# Recognition of a pentapeptide repeat protein by an antibody Fv

The surface covered by this antibody lay across neighboring loops of a pentapeptide repeat-containing protein from Nocardia jinanensis. Acidic side chains lined one side of it and basic ones the other, with a tyrosine, a tryptophan, a leucine and several small residues in between.

Target sequence, possibly one domain of the protein: MLLSGSGLDFTNSDLSGLDLLGAELSEAILTDVKLIGTDLYTAWLTAADIRRADLSGADLRKVQGRGCHAQHAVFHGADL

Starting Fv: VH: QVQLVQSGAELKKPGASVKLSCKASGYTFTDYEMSWVKQATGQGLEWIGEIVIYKGRAYYNEKFKGRATLTADKSTSTAYMELRSLRSEDSAVYFCARNDLPRGFDIWGTGTTVTVSS VL: DIQMTQSPSSLSASVGDRVTITCKASDHLYGDLAWYQQKPGQAPRLLISGASSLQTGVPSRFSGSGTGKDYTLTISSLQPEDFATYYCQQAARPRRTFGGGTKVEIK

Structure prediction before any mutation:
């Protein structure tokens, strides 16, 4: 099931461990968000703001991330 | 060589269902997503949905959600699209297309013509 | 949904002409734009992805450009085998949308 969160502000949220496969998060504000171990396979992050997000252990394979702001994001053990 | 071979033409009545097949060869089937695209006569191309074969999950254009079902059989490298409650406006050619992100739909199937008439 | 407005809808040109087709999106694509060629009775063929990346096996006379909402396909020297309908397609959002097509007819 495709989750739609395009353009929404998730700042400081904890989305860790969620099934976000194919999720529409284009232009979402994900600043300081926890995405630890989150399944983001084929997710849409076009122009999303993931600055300082923690994506440790996330499945980021085939993510669409053009224009994404990712300064200081953490990717320890993430699958790319 | 990489190719997608689709099932043959279908003639259906309104209210029926159709299940189209798309057999992949020449590549690792589970490494790529598969999309389905509609092209009605005199109309442009319209995306129906996509199956993430590796994880067995599908997502749909809202216009088709509830009527379209995408599946795949990994043992036969075959993707399927079922379209239910057929109407005359469903008459079209239906293509399967391999999604090679970020590159686009790099391999297209041969197309299956579906005709829905009373 | 991102609407894709493609122009012109058709054109006629001579062999050797430079042909330009434009595609305007209703929202920024960040370069996630593809071009396809479709000949009568055939499936579409991917020519260009990522706005400007030429697919393997596509002749170098085809090129793509653009940023933001405005994208262009150029055929630098039209050949007889290039008569076809051309479609742009955005891949910036999960629901892919296509332009209405440009039919190129060779005189």
């Amino acid at each position: 099931m495709l989750l739609s969160g395009s353009g929404l502000d998730f700042t400081n949220s904890d989305l860790s461990g969620l099934d976000l496969l194919g999720a529409e998060l284009s232009e979402a504000i994900l600043t300081d968000v926890k995405l630890i171990g989150t399944d983001l396979y084929t997710a849409w992050l076009t122009a999303a703001d993931i600055r300082r997000a923690d994506l440790s252990g996330a499945d980021l394979r085939k993510v669409q991330g053009r224009g994404c702001h990712a300064q200081h994001a953490v990717f320890h053990g993430a699958d790319l | 060589q990489v190719q997608l071979v689709q099932s043959g033409a279908e003639l259906k009545k309104p209210g029926a269902s159709v299940k189209l097949s798309c057999k992949a060869s020449g590549y690792t089937f589970t490494d790529y997503e598969m999309s389905w695209v509609k092209q009605a006569t005199g109309q442009g191309l319209e995306w129906i949905g996509e199956i993430v074969i590796y994880k067995g999950r599908a997502y749909y254009n809202e216009k088709f959600k509830g009527r379209a079902t995408l599946t795949a059989d990994k043992s036969t490298s075959t993707a399927y699209m079922e379209l239910r409650s057929l109407r005359s406006e469903d008459s079209a050619v239906y293509f399967c297309a391999r999604n090679d992100l970020p590159r686009g739909f790099d391999i297209w199937g041969t197309g299956t013509t579906v005709t829905v008439s009373s | 949904d991102i609407q894709m407005t493609q122009s012109p809808s058709s054109l006629s040109a001579s062999v050797g002409d430079r042909v330009t087709i434009t595609c305007k999106a209703s929202d920024h694509l960040y370069g996630d734009l593809a071009w396809y060629q479709q000949k009568p009775g055939q499936a579409p063929r991917l020519l260009i992805s990522g706005a400007s990346s030429l697919q393997t096996g596509v002749p170098s006379r085809f090129s793509g450009s653009g940023t933001g909402k405005d994208y262009t396909l150029t055929i630098s020297s039209l050949q007889p085998e290039d008569f076809a309908t051309y479609y742009c397609q955005q891949a910036a959002r999960p629901r892919r949308t296509f332009g209405g097509g440009t039919k190129v007819e060779i005189k």

All structures were modelled, and every gain, loss or retention of binding was assessed by computation, not by experiment. Antibody residues carry the label VH or VL and are numbered sequentially along each chain, without a standard antibody scheme; unlabelled residues belong to the target. Each variant was made from, and compared with, the best design so far, called the parent.

## 1. VH R57L and VL A91G

The variant combining VH R57L and VL A91G was predicted to bind worse than the starting design. In the parent, VH Arg57 of CDR-H2 formed a salt bridge with Asp19 and rested against Leu21, while VL Ala91 of CDR-L3 hydrogen-bonded to Gln64 through its backbone. Leucine cannot supply the charge, and glycine can loosen a loop. The variant could not be placed reliably on the target, however, so neither explanation could be checked. Both swaps were dropped.

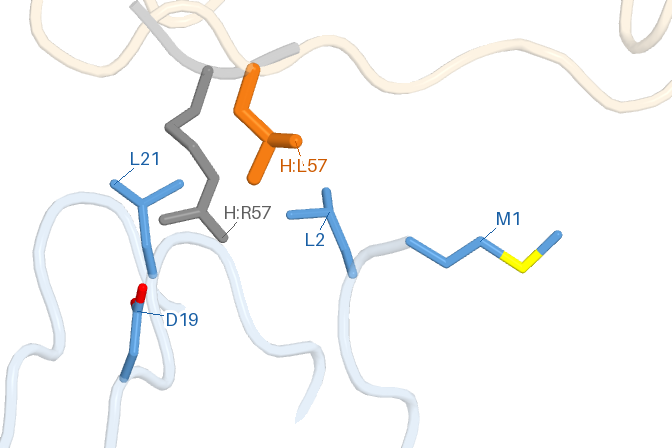
VH R57L near Asp19 and Leu21, with the old side chain in gray, the new one in orange and target residues in blue. Only one of the repeated predictions is pictured each time, with dashes for its possible hydrogen bonds; some don't hold up in repeat predictions, and the text doesn't count them.

## 2. VH R57K and VL Y30V

Predicted affinity fell with VH R57K and VL Y30V, and the parent was kept. Lysine preserved the positive charge that had faced Asp19. Valine was a more drastic replacement for VL Tyr30 of CDR-L1, which had lain against Thr46 and Ala47 and made a backbone hydrogen bond to Arg66. Losing that broad aromatic surface may have been costly, but no dependable model of the complex emerged to separate the two effects.

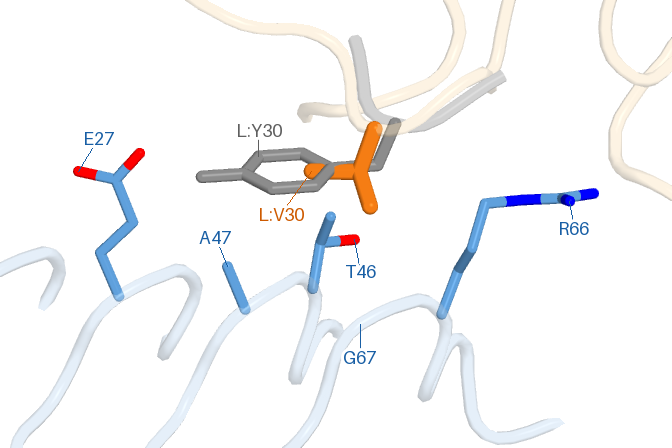
VL Y30V beside Thr46, Ala47, Arg66 and Gly67.

## 3. VL D32A

With the single swap VL D32A, the Fv was predicted to bind far better. VL Asp32 of CDR-L1 had packed against Arg66 and formed a salt bridge with it, whereas alanine only grazed Gln64 and Arg66. Meanwhile CDR-H3 engaged more of the target: VH Leu101 gained packing on Thr42 and Trp44, and VH Pro102 on Gln64. VH Lys55 lost its packing on Tyr41.

A salt bridge must repay the cost of stripping water from its charges, and this one may not have done so. The smaller, neutral residue perhaps also let the neighboring loop settle closer. This variant became the parent.

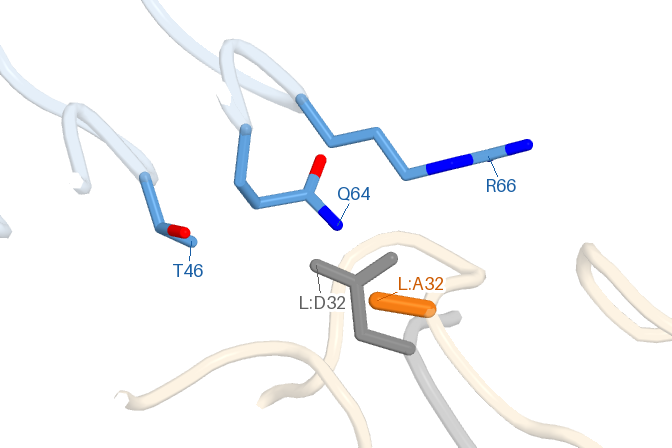
VL D32A with Thr46, Gln64 and Arg66.

## 4. VH E33L and VL Y30N

Pairing VH E33L with VL Y30N lowered predicted affinity. VH Glu33 of CDR-H1 had hydrogen-bonded to Tyr41, packed against Thr42 and Lys62, and formed a salt bridge with Lys62. Leucine kept only the Thr42 contact. VL Asn30 still reached Thr46, Arg66 and Gly67, but lost Ala47 and the backbone bond to Arg66.

VH Asp100 took up a salt bridge with Lys62, while VH Leu101 lost that lysine and VH Tyr54 lost a hydrogen bond to Arg61. Either swap could have caused the decline, and neither was retained.

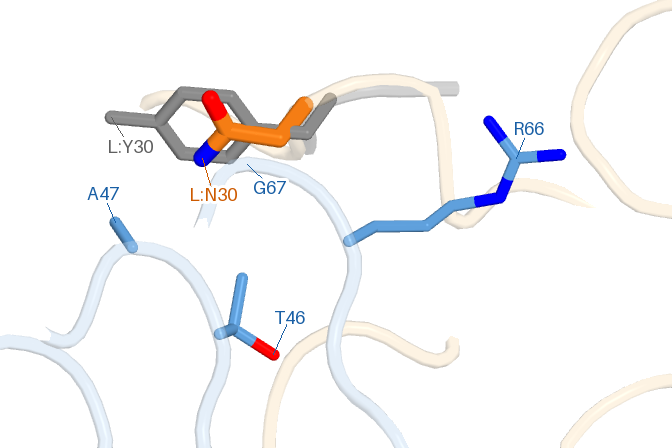
VL Y30N among Thr46, Ala47, Arg66 and Gly67.

## 5. VL A92S

VL A92S left predicted affinity essentially unchanged. This CDR-L3 residue hydrogen-bonded to Thr46 through its backbone, which serine did just as alanine had, and the added hydroxyl found no new partner. The bond from VH Tyr54 to Arg61 disappeared without evident cost, suggesting that it contributed little. The parent stayed in place.

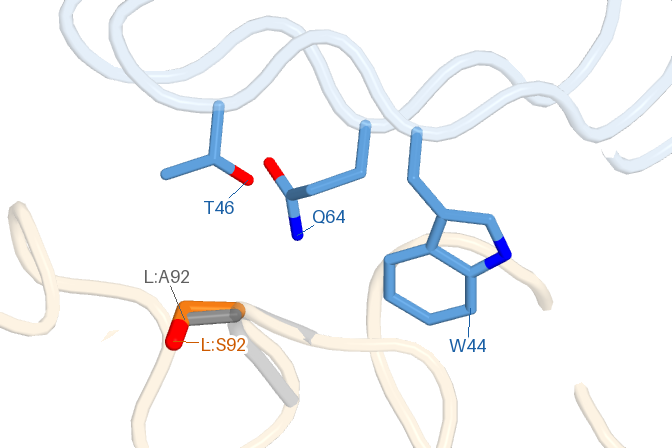
VL A92S near Trp44, Thr46 and Gln64.

## 6. VL A92N and VL P94L

The variant carrying VL A92N and VL P94L was predicted to bind far worse and was discarded. In the parent, VL Ala92 made its backbone bond to Thr46, and VL Pro94 sat against Glu24 and Trp44. Enlarging one residue while freeing the backbone of the other may have reshaped CDR-L3. This remained conjecture, because the binding arrangement was too uncertain to interpret.

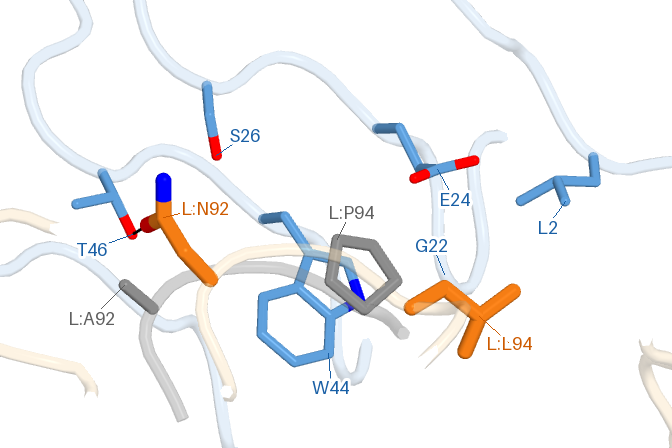
VL P94L and VL A92N with Glu24, Ser26, Trp44 and Thr46.

## 7. VH E33K and VL G31S

Predicted affinity fell sharply with VH E33K and VL G31S. The first swap put a positive charge where glutamate had paired with Lys62, making repulsion a plausible cause. The second added a side chain to VL Gly31 of CDR-L1, which had only brushed Arg66, and could have strained that loop. With no trustworthy complex to inspect, the loss could not be apportioned. The parent was retained.

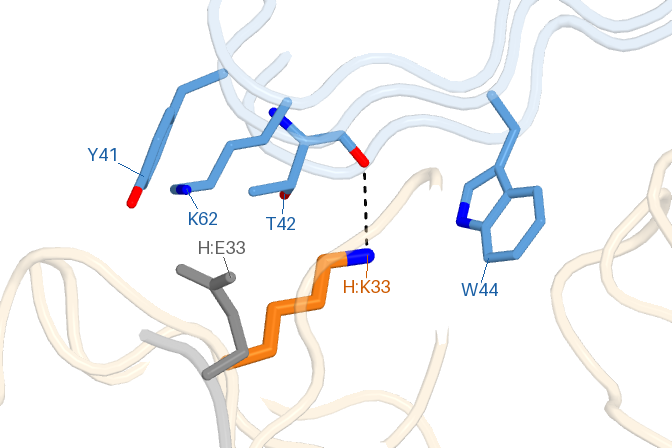
VH E33K beside Tyr41, Thr42, Trp44 and Lys62.

## 8. VL A91S

The VL A91S variant was predicted to bind about as well as the parent, and did not replace it. Serine preserved the backbone hydrogen bond to Gln64, and the other contacts held. As at the adjacent position, an interaction made by the main chain appeared indifferent to a small polar addition.

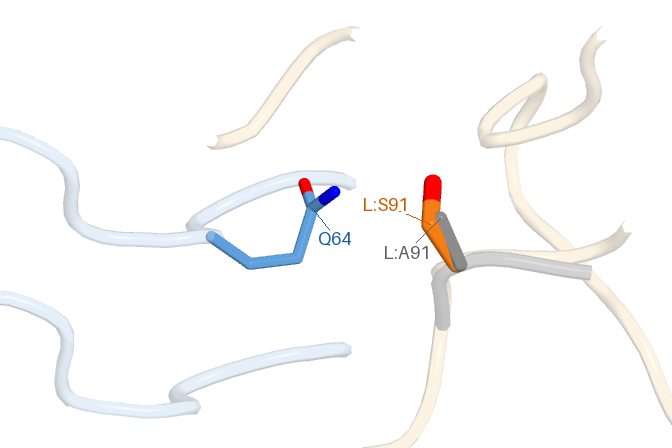
VL A91S next to Gln64.

## 9. VL D27F and VL G50P

Together, VL D27F and VL G50P gave a variant predicted to bind worse. VL Asp27 of CDR-L1 had been close to the like-charged Glu27; phenylalanine removed that apparent conflict but found no lasting contact. In CDR-L2, VL Pro50 packed against Arg66, which glycine had hardly reached.

Although these local changes looked harmless, VH Leu101 lost Lys62, VH Pro102 lost Gln64, and VH Tyr54 lost its bond to Arg61. The rigid proline may have disturbed the seating of CDR-H3, but its effect was not isolated. Both swaps were set aside.

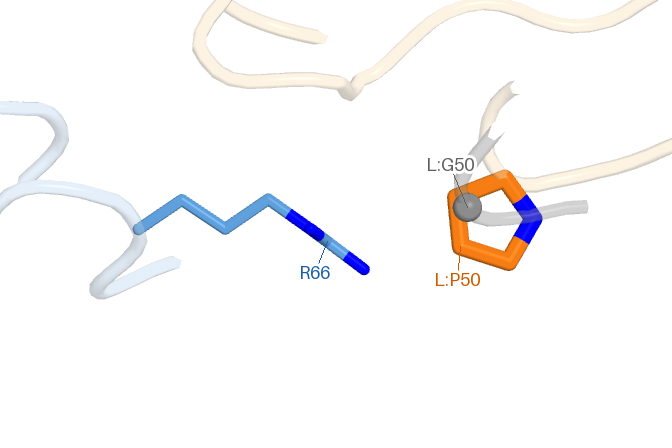
VL G50P next to Arg66.

## 10. VH D31E and VL A32D

A large fall in predicted affinity followed VH D31E and VL A32D, and the parent stood. In CDR-H1, VH Glu31 kept the backbone bond that aspartate had made to Lys62. The restored VL Asp32 regained its packing and salt bridge with Arg66, and VH Val52 gained Thr42. However, VH Leu101 lost Thr42 and Trp44, and VH Glu33 no longer packed on Lys62.

This largely mirrored variant 3. Although the VH swap may have contributed, the reversal supported the inference that aspartate at VL 32 worked against CDR-H3 packing.

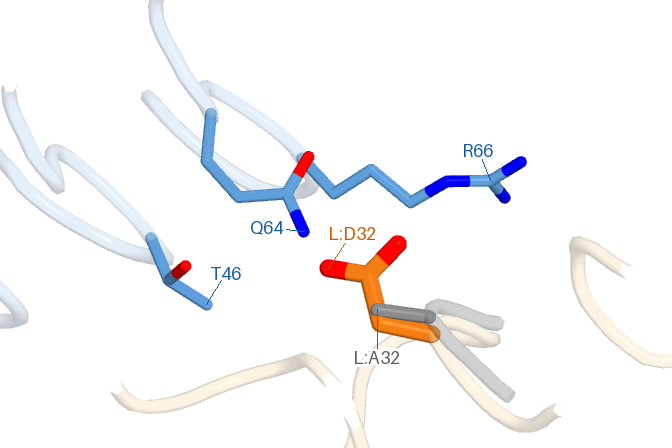
VL A32D with Thr46, Gln64 and Arg66.

## 11. VH R57V

Predicted affinity held roughly steady with VH R57V. Valine gave up both the Asp19 salt bridge and the Leu21 contact, and leaned on Leu2 instead. VH Glu33 lost its packing on Lys62, and VH Tyr54 its bond to Arg61. The salt bridge thus seemed replaceable, so its removal alone was a doubtful explanation for variant 1. Arginine was carried forward.

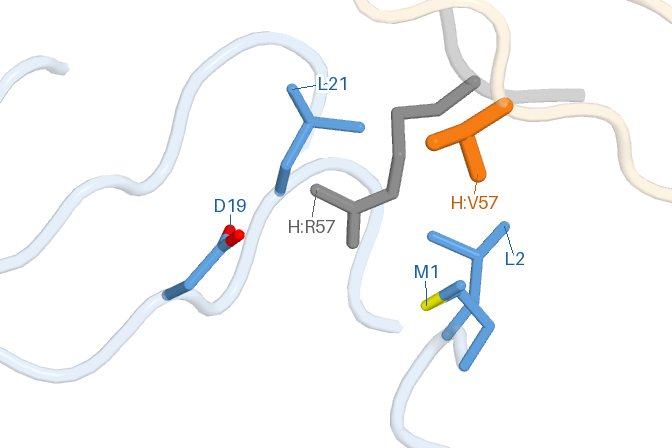
VH R57V near Leu2, Asp19 and Leu21.

## 12. VH E33L and VL A92V

The Fv bearing VH E33L and VL A92V was predicted to bind far worse. Leucine again removed the carboxylate that had engaged Tyr41 and Lys62, while valine introduced a branched side chain where the backbone bonded to Thr46. The model settled on no clear binding arrangement. The fall was steeper than in variant 4, hinting at crowding around VL 92, although the accompanying swaps differed. Neither change was kept.

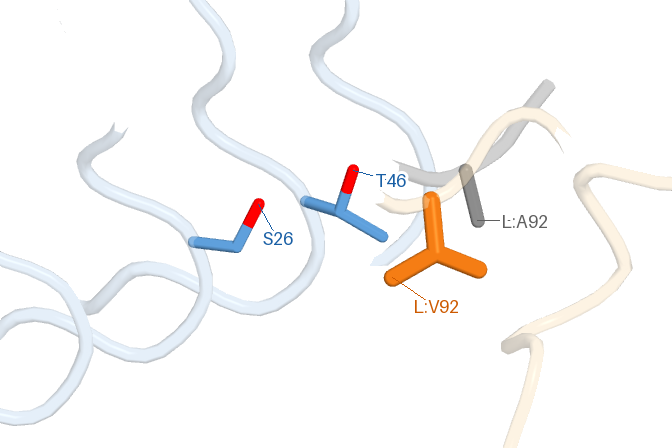
VL A92V near Ser26 and Thr46.

## 13. VL A32L and VL P94A

Combining VL A32L with VL P94A reduced predicted affinity, leaving the parent unchanged. VL Leu32 packed against Gln64 and Arg66, which alanine had merely skimmed. VL Ala94 kept Trp44, reached Leu2, and exchanged packing on Glu24 for a backbone hydrogen bond to it.

In VH, Val52 gained Thr42, and Lys55 gained Tyr41 and a salt bridge with Asp59. Against this, VH Leu101 lost Thr42 and Lys62, and VH Glu33 lost its bond to Tyr41. Bulk at VL 32 may have displaced CDR-H3, though the second swap prevented a firm assignment.

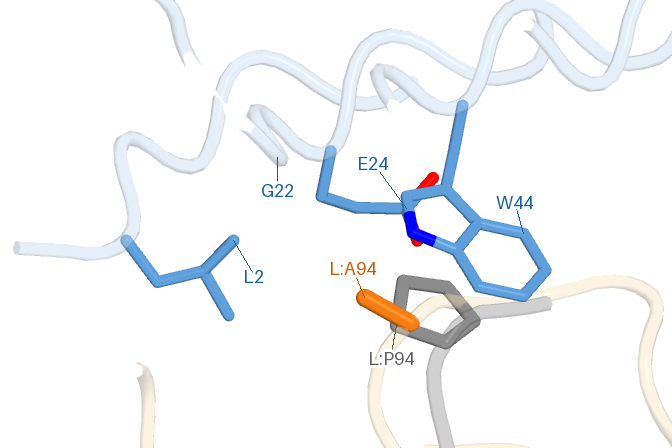
VL P94A with Leu2, Gly22, Glu24 and Trp44.

## 14. VL A91D and VL P94R

With VL A91D and VL P94R, predicted affinity rose. VL Asp91 maintained the backbone bond to Gln64. VL Arg94 retained proline's packing on Glu24 and Trp44, while adding a hydrogen bond to the backbone of Gly22 and another from its own backbone to Glu24. Arginine suits such a site because its long stem can pack while its tip donates hydrogen bonds.

VH Tyr59 of CDR-H2 gained packing on Leu21 and a bond to its backbone, and VH Val52 gained Thr42. The bonds from VH Glu33 to Tyr41 and from VH Tyr54 to Arg61 were lost. The new contacts clustered on the arginine's side of the site, but neither swap was tested alone. Both entered the new parent.

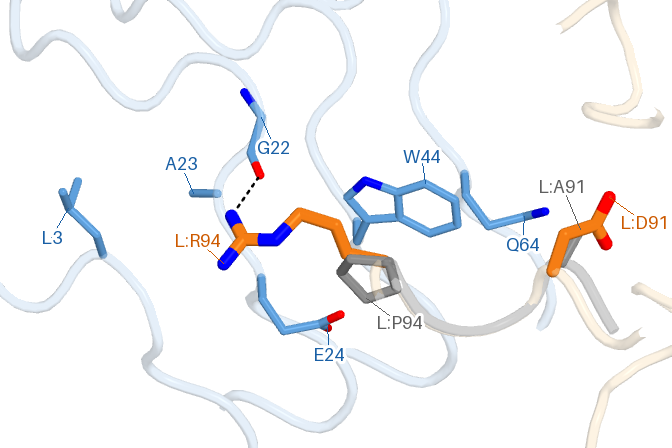
VL P94R and VL A91D with Gly22, Glu24, Trp44 and Gln64.

## 15. VH Y54R and VH N99T

The variant with VH Y54R and VH N99T was predicted to bind better. VH Tyr54 of CDR-H2 had packed on Tyr41; arginine kept this contact and added a hydrogen bond to the same residue. At VH 99 in CDR-H3, neither asparagine nor threonine made persistent contact with the target, so any effect was presumably indirect.

VH Lys55 gained packing on Tyr41, though it came close to the like-charged Arg61, and VH Val52 lost Leu21. Closer engagement of Tyr41 was a plausible source of the gain, which belonged to the pair of swaps. This variant became the parent.

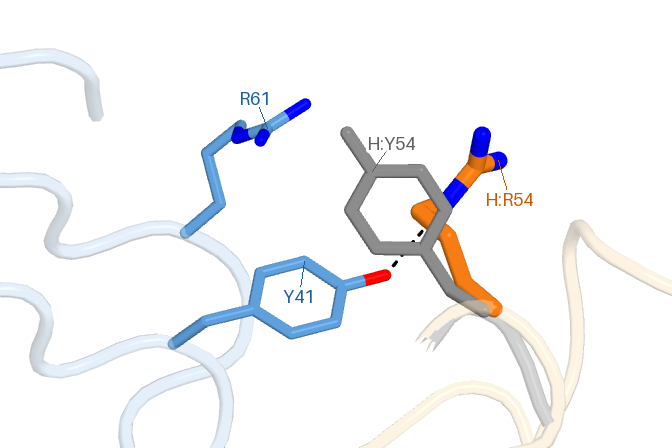
VH Y54R beside Tyr41 and Arg61.

## 16. VL A32W

On its own, VL A32W caused a steep fall in predicted affinity. Tryptophan made much more contact than alanine, hydrogen-bonding to Thr46 and packing against Thr46, Gln64 and Arg66. Yet VH Leu101 and VH Pro102 both lost Lys62, although VH Leu101 gained Gln64. In CDR-H2, VH Lys55 left Arg61 and paired with Asp39, while VH Arg54 approached Arg61.

The large ring appeared to win its own contacts by shifting those of VH, consistent with the earlier results for aspartate and leucine here. Alanine was retained.

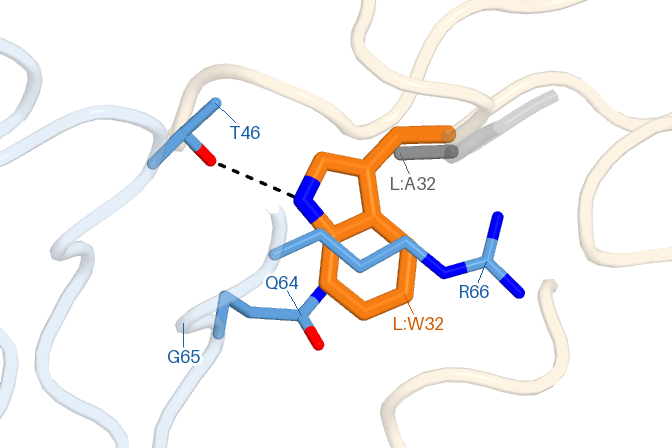
VL A32W among Thr46, Gln64, Gly65 and Arg66.

## 17. VH R57E and VL R93K

Introducing VH R57E and VL R93K gave a variant predicted to bind far worse. VH Glu57 still touched Leu21 but lost the salt bridge to Asp19. In CDR-L3, VL Lys93 still touched Ser26 but, despite its charge, did not reproduce arginine's salt bridge to Glu27. VH Lys55 moved from Arg61 to pair with Asp39, and VH Tyr59 lost its packing on Leu21.

Since neutral valine had been tolerated at VH 57, the likelier causes were an acid placed near Asp19, the loss of the Glu27 pairing, or both. The swaps were rejected.

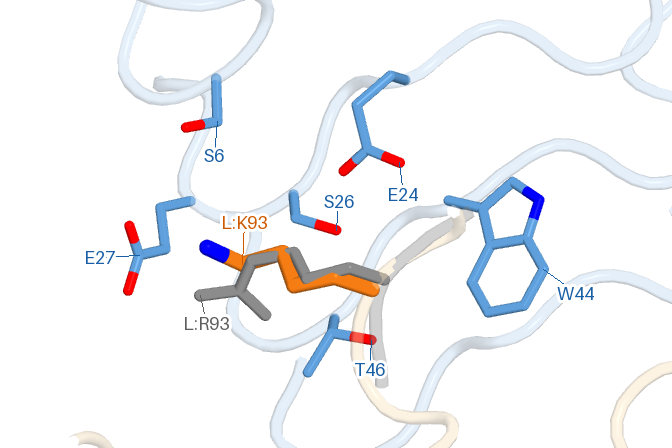
VL R93K near Glu24, Ser26 and Glu27.

## 18. VL G31Y and VL R93H

Predicted affinity fell with VL G31Y and VL R93H, and the parent was kept. Despite its size, VL Tyr31 only grazed Arg66, as glycine had. VL His93, shorter than arginine and mostly uncharged, retained Ser26 but lost the Glu27 salt bridge. VL Ala92 gained packing on Thr46, while VL Tyr30 lost its backbone bond to Arg66. Distortion of CDR-L1 and the missing ion pair could each have contributed.

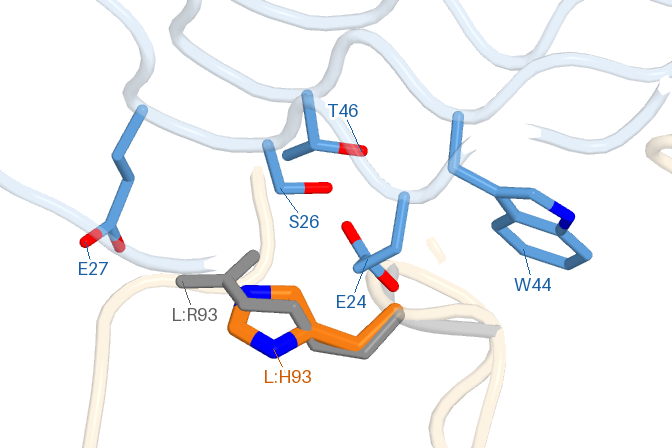
VL R93H with Glu24, Ser26 and Glu27.

## The resulting design

Variant 15 was the best overall. It carried VH Y54R and N99T together with VL D32A, A91D and P94R, and was predicted to bind far better than the starting Fv, with a confidently modelled interface.

Final Fv: VH: QVQLVQSGAELKKPGASVKLSCKASGYTFTDYEMSWVKQATGQGLEWIGEIVIRKGRAYYNEKFKGRATLTADKSTSTAYMELRSLRSEDSAVYFCARTDLPRGFDIWGTGTTVTVSS VL: DIQMTQSPSSLSASVGDRVTITCKASDHLYGALAWYQQKPGQAPRLLISGASSLQTGVPSRFSGSGTGKDYTLTISSLQPEDFATYYCQQDARRRRTFGGGTKVEIK

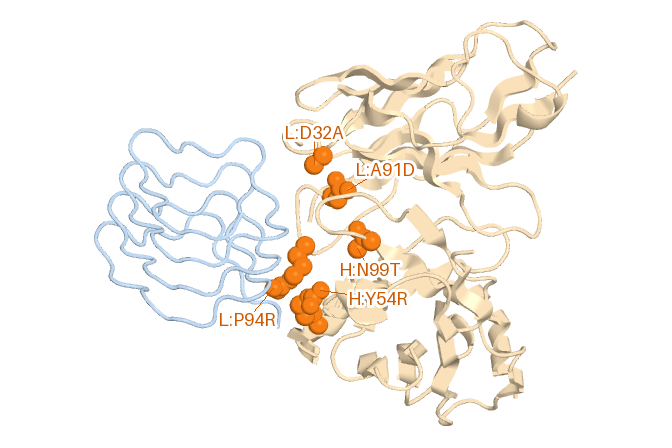
The whole final complex, with the target in pale blue, the binder in pale orange and side chains that differ from the start as orange spheres.

## What the target wants from a binder

The predictions most clearly favored a small, neutral residue at VL 32, the position best supported by single swaps. Alanine there accompanied close packing of VH Leu101 and Pro102 across Thr42, Trp44 and Lys62 to Gln64. Aspartate and tryptophan, and less certainly leucine, were disfavored even though each touched the target more.

Evidence from paired swaps favored an acid at VH 33 facing Lys62, supported by VH Asp100, and an aromatic VL Tyr30 over Thr46, Ala47 and Arg66. The acidic side was best met by arginines, VL Arg93 pairing with Glu27 and VL Arg94 spanning Gly22, Glu24 and Trp44. VH Arg54 offered both packing and a hydrogen bond to Tyr41. VL 91 and 92 bonded through their backbones, with alanine, serine or aspartate accepted at the former and alanine or serine at the latter. VH 57 tolerated arginine or valine.

The predictions argued, with the caution due to paired swaps, against a hydrophobic or basic residue at VH 33, an acid at VH 57, larger residues at VL 92, and replacement of VL Gly31 or Gly50. Above all, they disfavored new contacts gained at the expense of CDR-H3 packing.